Biochemist: The target is an SMI1/KNR4 family protein, and the site sets a mixed chemical problem. Much of it is apolar and aromatic, which rewards buried side chains, yet arginine, glutamate and histidine lie among those surfaces and don't like being covered without a polar partner. The binder is a 91-residue minibinder that meets this site mostly through its first two helices. Here are the two sequences.

Target: MLMRGQRTDLRIYRDVVRDSHVPEESTTWLSPWAVAGEDWAAQFAIGLQLPHVWRAWHENPDAEGVDSRLWLAGTDAISWAAVDLDERTGDHFTVWEHGPRRLWEAVEAAYGWWCEAGRPGPERFGMTVAPDGAHVPWLDTPDSPVPVLL

Starting binder: MDEDLNEFFAGALKIMKKLYKESKNGSEPFFYYFFEAWDILQTDKEERKEELEELLEELEDELKDEDVDFRFEDDSGKILIKEIKKLIDKF

Structural biologist: One caution first: the complexes are models, and every binding outcome is a prediction computed from them, not a measurement.

Biochemist: Understood. The first candidate carries four substitutions: Y20→F on helix 1, F35→A and D39→R on helix 2, and E51→L on helix 3. How does it fare?

Structural biologist: It is a far poorer predicted binder than the start, which remains the best design so far. In the start, binder F35 packs against the target's F44, G47 and L48, and Y20 against W40 and P122, while D39 and E51 make only marginal contacts. The candidate has no reliable pose, so its new contacts can't be read. Cutting F35 back to alanine probably costs apolar burial, but the four changes aren't separated.

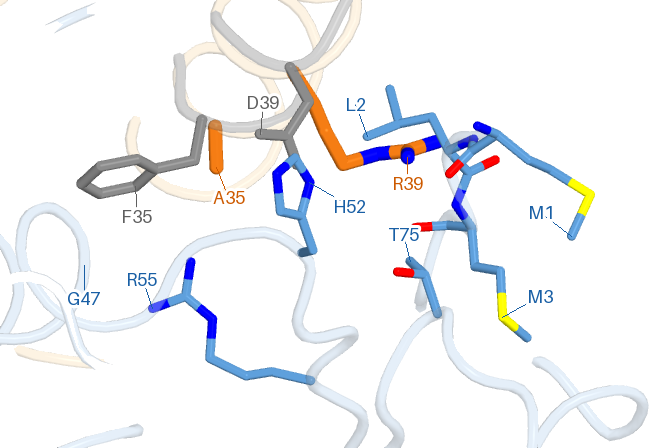
Binder substitutions D39→R and F35→A laid onto the earlier design's pose, near target residues M1, G47 and H52; old side chains are gray, new ones orange and target residues blue. Dashes in these pictures mark polar contacts in a single prediction; some don't hold up in repeat predictions, and the text doesn't count them.

Biochemist: The next one, again built on the start, combines D2→M and Y20→F on helix 1 with K24→A and E36→L on helix 2.

Structural biologist: Predicted affinity hardly moves, so the start stays in place. M2 keeps the contact with the target's V129 and adds P131. F20 still packs on W40 but loses P122, A24 gives up a slight touch on W40, and L36 loses the salt bridge that E36 made with the target's R4. Small gains and losses may simply cancel.

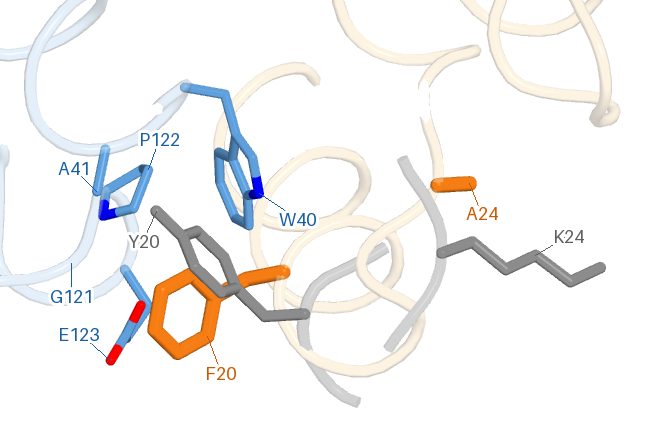
Binder substitutions Y20→F and K24→A, with target residues W40, A41, P122 and E123.

Biochemist: Now Y32→F and Q42→H on helix 2, E54→V on helix 3, and D69→Y in a loop.

Structural biologist: This candidate scores below the start, which is kept. Before the change, binder Y32 packs on the target's R4 and hydrogen-bonds to the backbone of G5, D69 forms a salt bridge with R7, and Q42 rests on H135. Phenylalanine has no hydroxyl and tyrosine no carboxylate, so lost polar links are a plausible cause. The new pose is too uncertain to confirm it, or to single out one change.

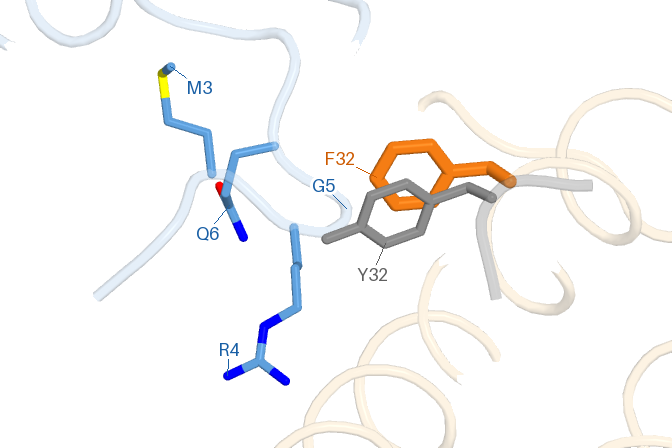
Binder substitution Y32→F, with target residues M3, R4, G5 and Q6.

Biochemist: Then a single substitution on helix 1, L13→F.

Structural biologist: The predicted effect is strongly positive, and this becomes the best design so far. L13 packs on the target's F44 and P122. F13 keeps F44, gives up P122 and reaches F125, G126 and M127. The binder also shifts, and its N6 gains a hydrogen bond to the backbone of V129. The larger aromatic side chain probably suits this apolar surface better, and here no other substitution shares the credit.

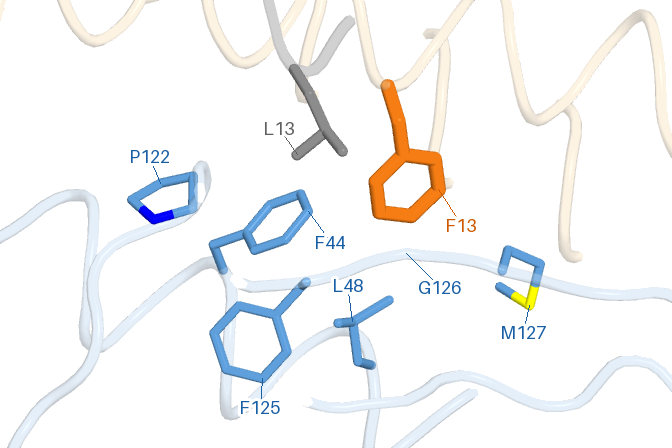
Binder substitution L13→F, with target residues F44, P122, F125, G126 and M127.

Biochemist: On that F13 design, what does Q42→M on helix 2 do by itself?

Structural biologist: Very little: the two designs are predicted to bind about equally well, and the F13 design stays. Q42 packs on the target's H52 and H135, and M42 holds both while adding P51. One more apolar contact at this spot is apparently not enough to matter alone.

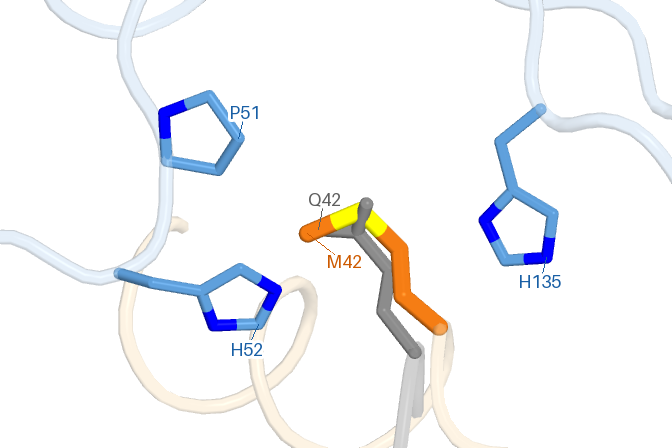
Binder substitution Q42→M, with target residues P51, H52 and H135.

Biochemist: The following candidate pairs F35→M with L41→Y, both on helix 2.

Structural biologist: Predicted affinity falls sharply, and the F13 design is retained. F35 had been packing on the target's F44, G47 and L48, whereas L41 only grazed H135. No dependable pose emerges for the pair. Methionine is apolar too, so the aromatic ring of F35 may be what counts, though L41→Y could share the blame.

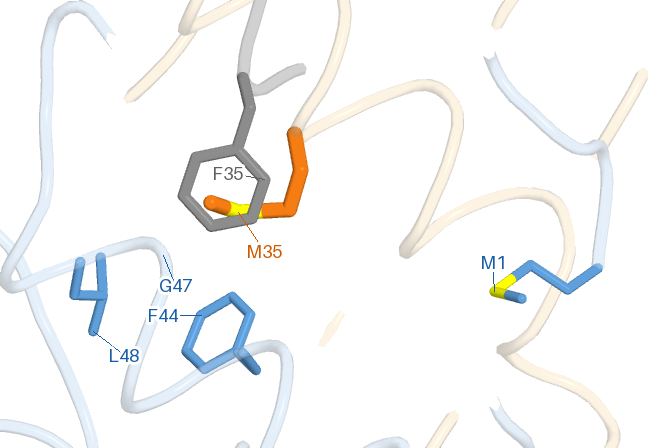
Binder substitution F35→M, with target residues M1, F44, G47 and L48.

Biochemist: Back to position 42, this time with a charge: Q42→E alone.

Structural biologist: A poorer predicted binder, so Q42 stays in the best design so far. That is awkward to explain, because E42 still packs on the target's H52 and H135 and even gains a hydrogen bond to H52. Elsewhere, binder M16 and F34 pick up contacts. Nothing in the contacts accounts for the drop.

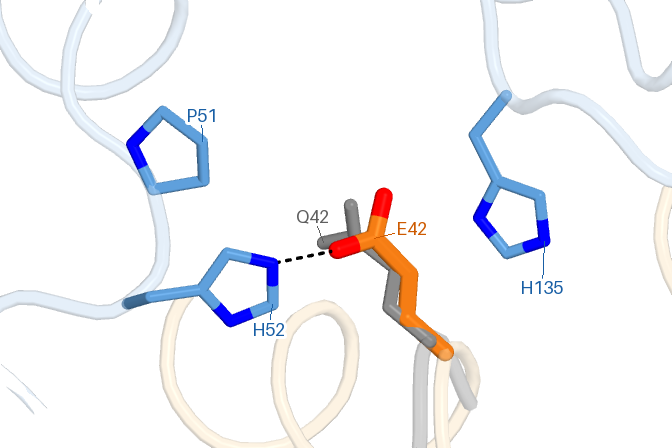
Binder substitution Q42→E, with target residues P51, H52 and H135.

Biochemist: Next, four together: F9→I and F13→W on helix 1, and E28→Q and D39→N on helix 2.

Structural biologist: It scores far below the F13 design, which is carried on. W13 keeps all of F13's contacts, adds the target's L48 and hydrogen-bonds to the backbone of F125. N39 also gains contacts. On the other side, I9 keeps M127 but loses V129 and H135, Q28 leaves W40, and binder N6 loses its hydrogen bond to the backbone of V129. The smaller side chain at position 9 is one suspect among four.

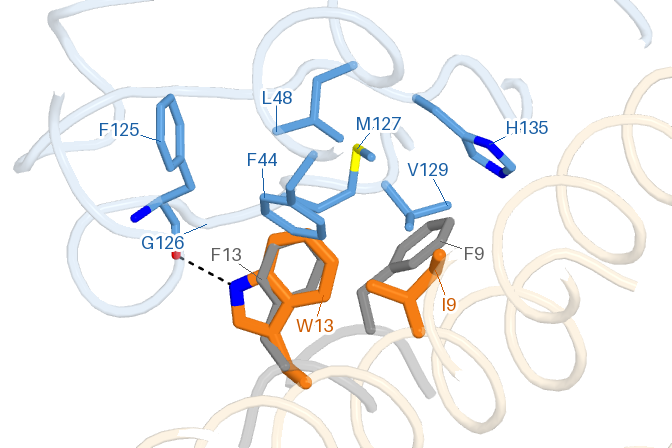
Binder substitutions F13→W and F9→I, with target residues F44, F125, M127, V129 and H135.

Biochemist: Does F9→V alone, on the same F13 design, help to sort that out?

Structural biologist: It does, in part. The predicted effect is strongly negative, and F9 is kept. F9 packs on the target's M127, V129 and H135, and with valine the model finds no trustworthy pose. Valine is smaller and not aromatic, so it probably fills this spot poorly. That makes position 9 sensitive in its own right, without clearing the other three changes in the previous candidate.

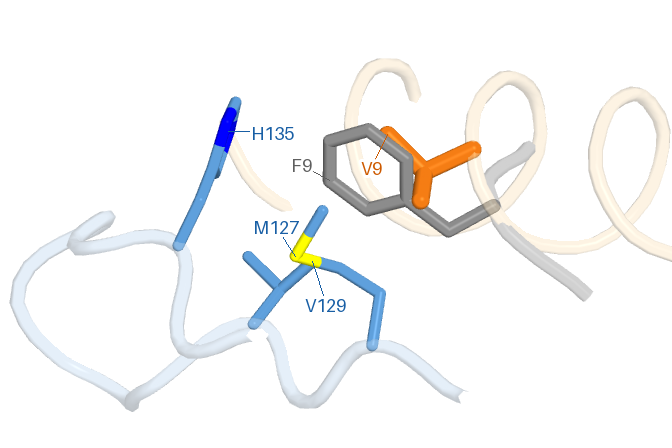
Binder substitution F9→V, with target residues M127, V129 and H135.

Biochemist: Now Q42→M returns, joined by K24→P at the start of helix 2.

Structural biologist: Together they make a better predicted binder, and the design with F13, P24 and M42 takes over as the best so far. K24 barely met the target's W40, while P24 hydrogen-bonds to it through its own backbone. M42 packs on P51 and H52 but no longer on H135, and binder E28 loses W40. Since Q42→M changed little alone, proline may supply the gain, perhaps by stiffening the start of the helix. K24→P has not been tried separately, though.

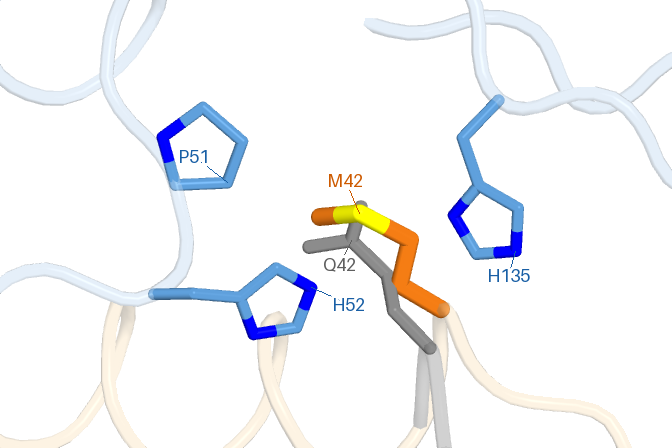
Binder substitution Q42→M, with target residues P51, H52 and H135.

Biochemist: On this new design, E36→R on helix 2 reverses a charge.

Structural biologist: The prediction is essentially unchanged, so E36 stays. E36 sits near the target's D9, a like charge. R36 packs on the target's M1 instead, and binder F35 and M42 each gain a contact. Relieving that repulsion seems to be worth little here.

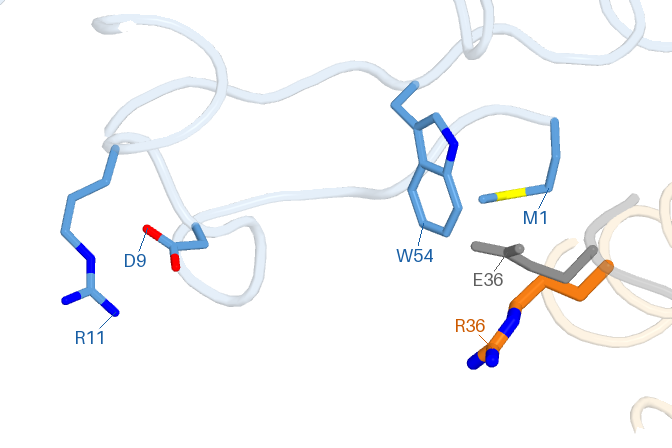
Binder substitution E36→R, with target residues M1, D9, R11 and W54.

Biochemist: Then F13→I on helix 1, with S23→T in the loop before helix 2.

Structural biologist: Predicted affinity drops a long way, and neither change is adopted. F13 packs on the target's F44, F125, G126 and M127, while S23 scarcely reaches W40. The pair gives no pose worth interpreting. Loss of the aromatic ring at 13 is the likelier cause, but S23→T came with it.

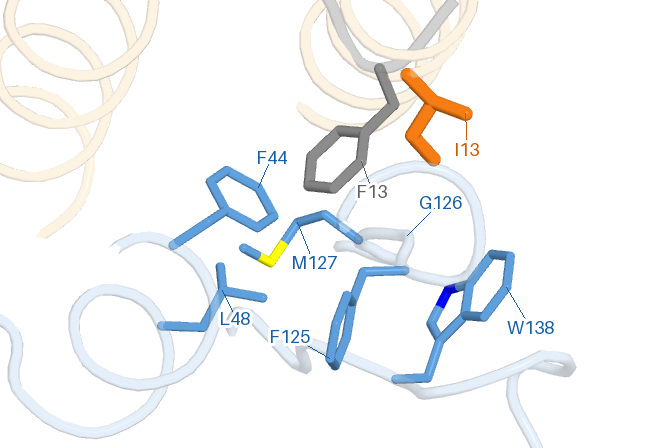
Binder substitution F13→I laid onto the earlier design's pose, with target residues F44, L48, F125 and M127.

Biochemist: And F34→H, alone on helix 2?

Structural biologist: Much poorer by prediction, so F34 is kept. F34 packs on the target's F44, and H34 has no lasting contact with the target. The pose moves as well: binder M16 leaves F44, and G26 loses its backbone hydrogen bond to W40. Histidine is more polar than phenylalanine and probably suits this apolar contact badly.

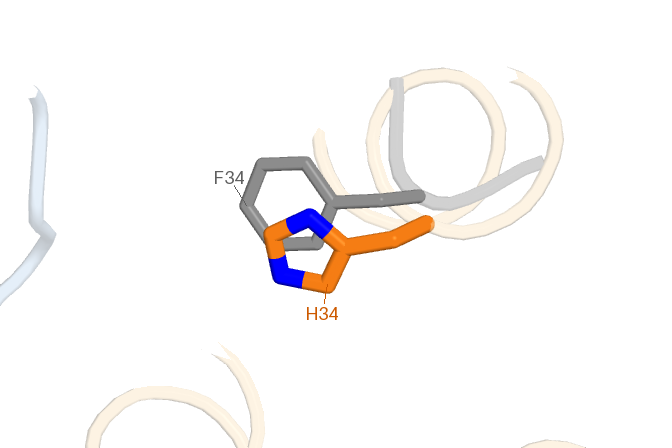
Binder substitution F34→H, with the old binder laid onto the new pose; no target residue is close enough to be drawn.

Biochemist: Another set of four: F9→Y on helix 1, with S27→M, F31→S and W38→R on helix 2.

Structural biologist: This one scores above the P24 and M42 design and replaces it as the best so far. Y9 keeps F9's packing on the target's M127, V129 and H135 and adds a hydrogen bond to H135. M27 gains W40 and P122, which S27 did not touch. S31 gives up W40 and most of F44. R38 trades W38's contacts with L48, H135 and P137 for P51 and a hydrogen bond to the backbone of G47, keeping M127. A hydroxyl facing a histidine is an appealing reason, but the gain belongs to the set.

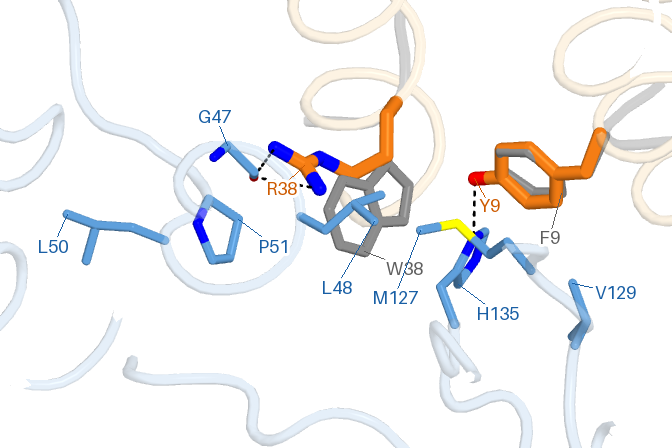
Binder substitutions W38→R and F9→Y, with target residues G47, P51, M127, V129 and H135.

Biochemist: Building on that, E28→F and L41→Q, both on helix 2.

Structural biologist: No real change is predicted, and the design with Y9 and R38 stands. F28 holds the target's W40 and adds R4 and W57, and Q41 makes a backbone hydrogen bond to H135. Binder F70 swaps R4 for W40. The added contacts look favorable, and they don't explain why nothing improves.

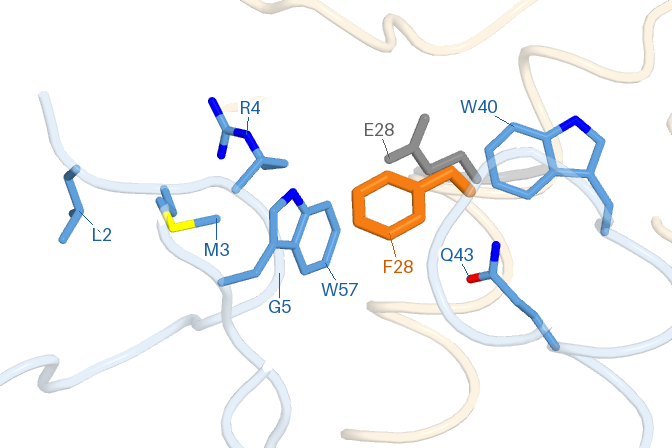
Binder substitution E28→F, with target residues R4, W40, Q43 and W57.

Biochemist: Next come Y9→K and Y20→F on helix 1, E36→Q on helix 2, and V68→K in a loop.

Structural biologist: It is a far poorer predicted binder, and all four are dropped. K9 still packs on the target's M127, V129 and H135 but loses the hydrogen bond to H135. F20 keeps its contacts with A41 and P122, and positions 36 and 68 had little to lose. A positive charge in an apolar setting at position 9 is a reasonable suspect, not an isolated one.

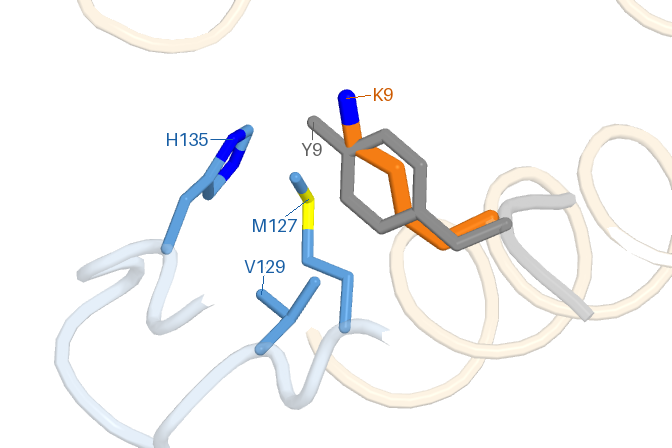
Binder substitution Y9→K, with target residues M127, V129 and H135.

Biochemist: So which design stands at the end?

Structural biologist: The one that brought in Y9, M27, S31 and R38, on top of F13, P24 and M42. It is predicted to bind far better than the start, with a confidently modelled interface.

Final binder: MDEDLNEFYAGAFKIMKKLYKESPNGMEPFSYYFFEARDILMTDKEERKEELEELLEELEDELKDEDVDFRFEDDSGKILIKEIKKLIDKF

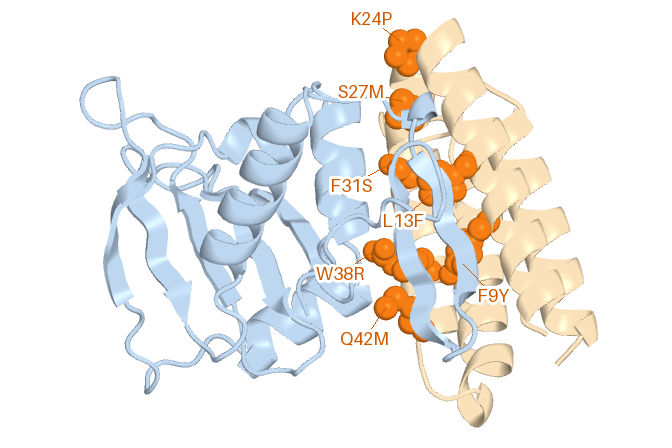
The whole final complex, with the target in pale blue, the binder in pale orange and the side chains that differ from the start as orange spheres.

Biochemist: What, then, does this target want from a binder?

Structural biologist: Above all, the predictions favor aromatic side chains at a few binder positions. At 13, phenylalanine against the target's F44, F125 and M127 clearly beats leucine; isoleucine and tryptophan appeared only in combinations that fell far. At 9, the predictions favor phenylalanine or tyrosine beside M127, V129 and H135. Valine alone is costly, and isoleucine and lysine both sat in losing groups. Phenylalanine is also favored at 34, where histidine alone does great harm, and at 35, where alanine and methionine failed in company.

Biochemist: And around those positions?

Structural biologist: At 42, glutamine and methionine are predicted to be about equal alone, and glutamate is worse. Proline at 24 looks useful, though it was seen only with M42. M27, S31 and R38 are supported only as a set with Y9. Keeping D39, which hydrogen-bonds to the backbone of the target's H52, is prudent, since both groups that changed it fell far. Position 36 is forgiving: arginine alone changes little. What the predictions advise against is shrinking the aromatic side chains at the center, or making them more polar without keeping their packing. They also warn that an extra contact, even a hydrogen bond, is no guarantee of tighter predicted binding.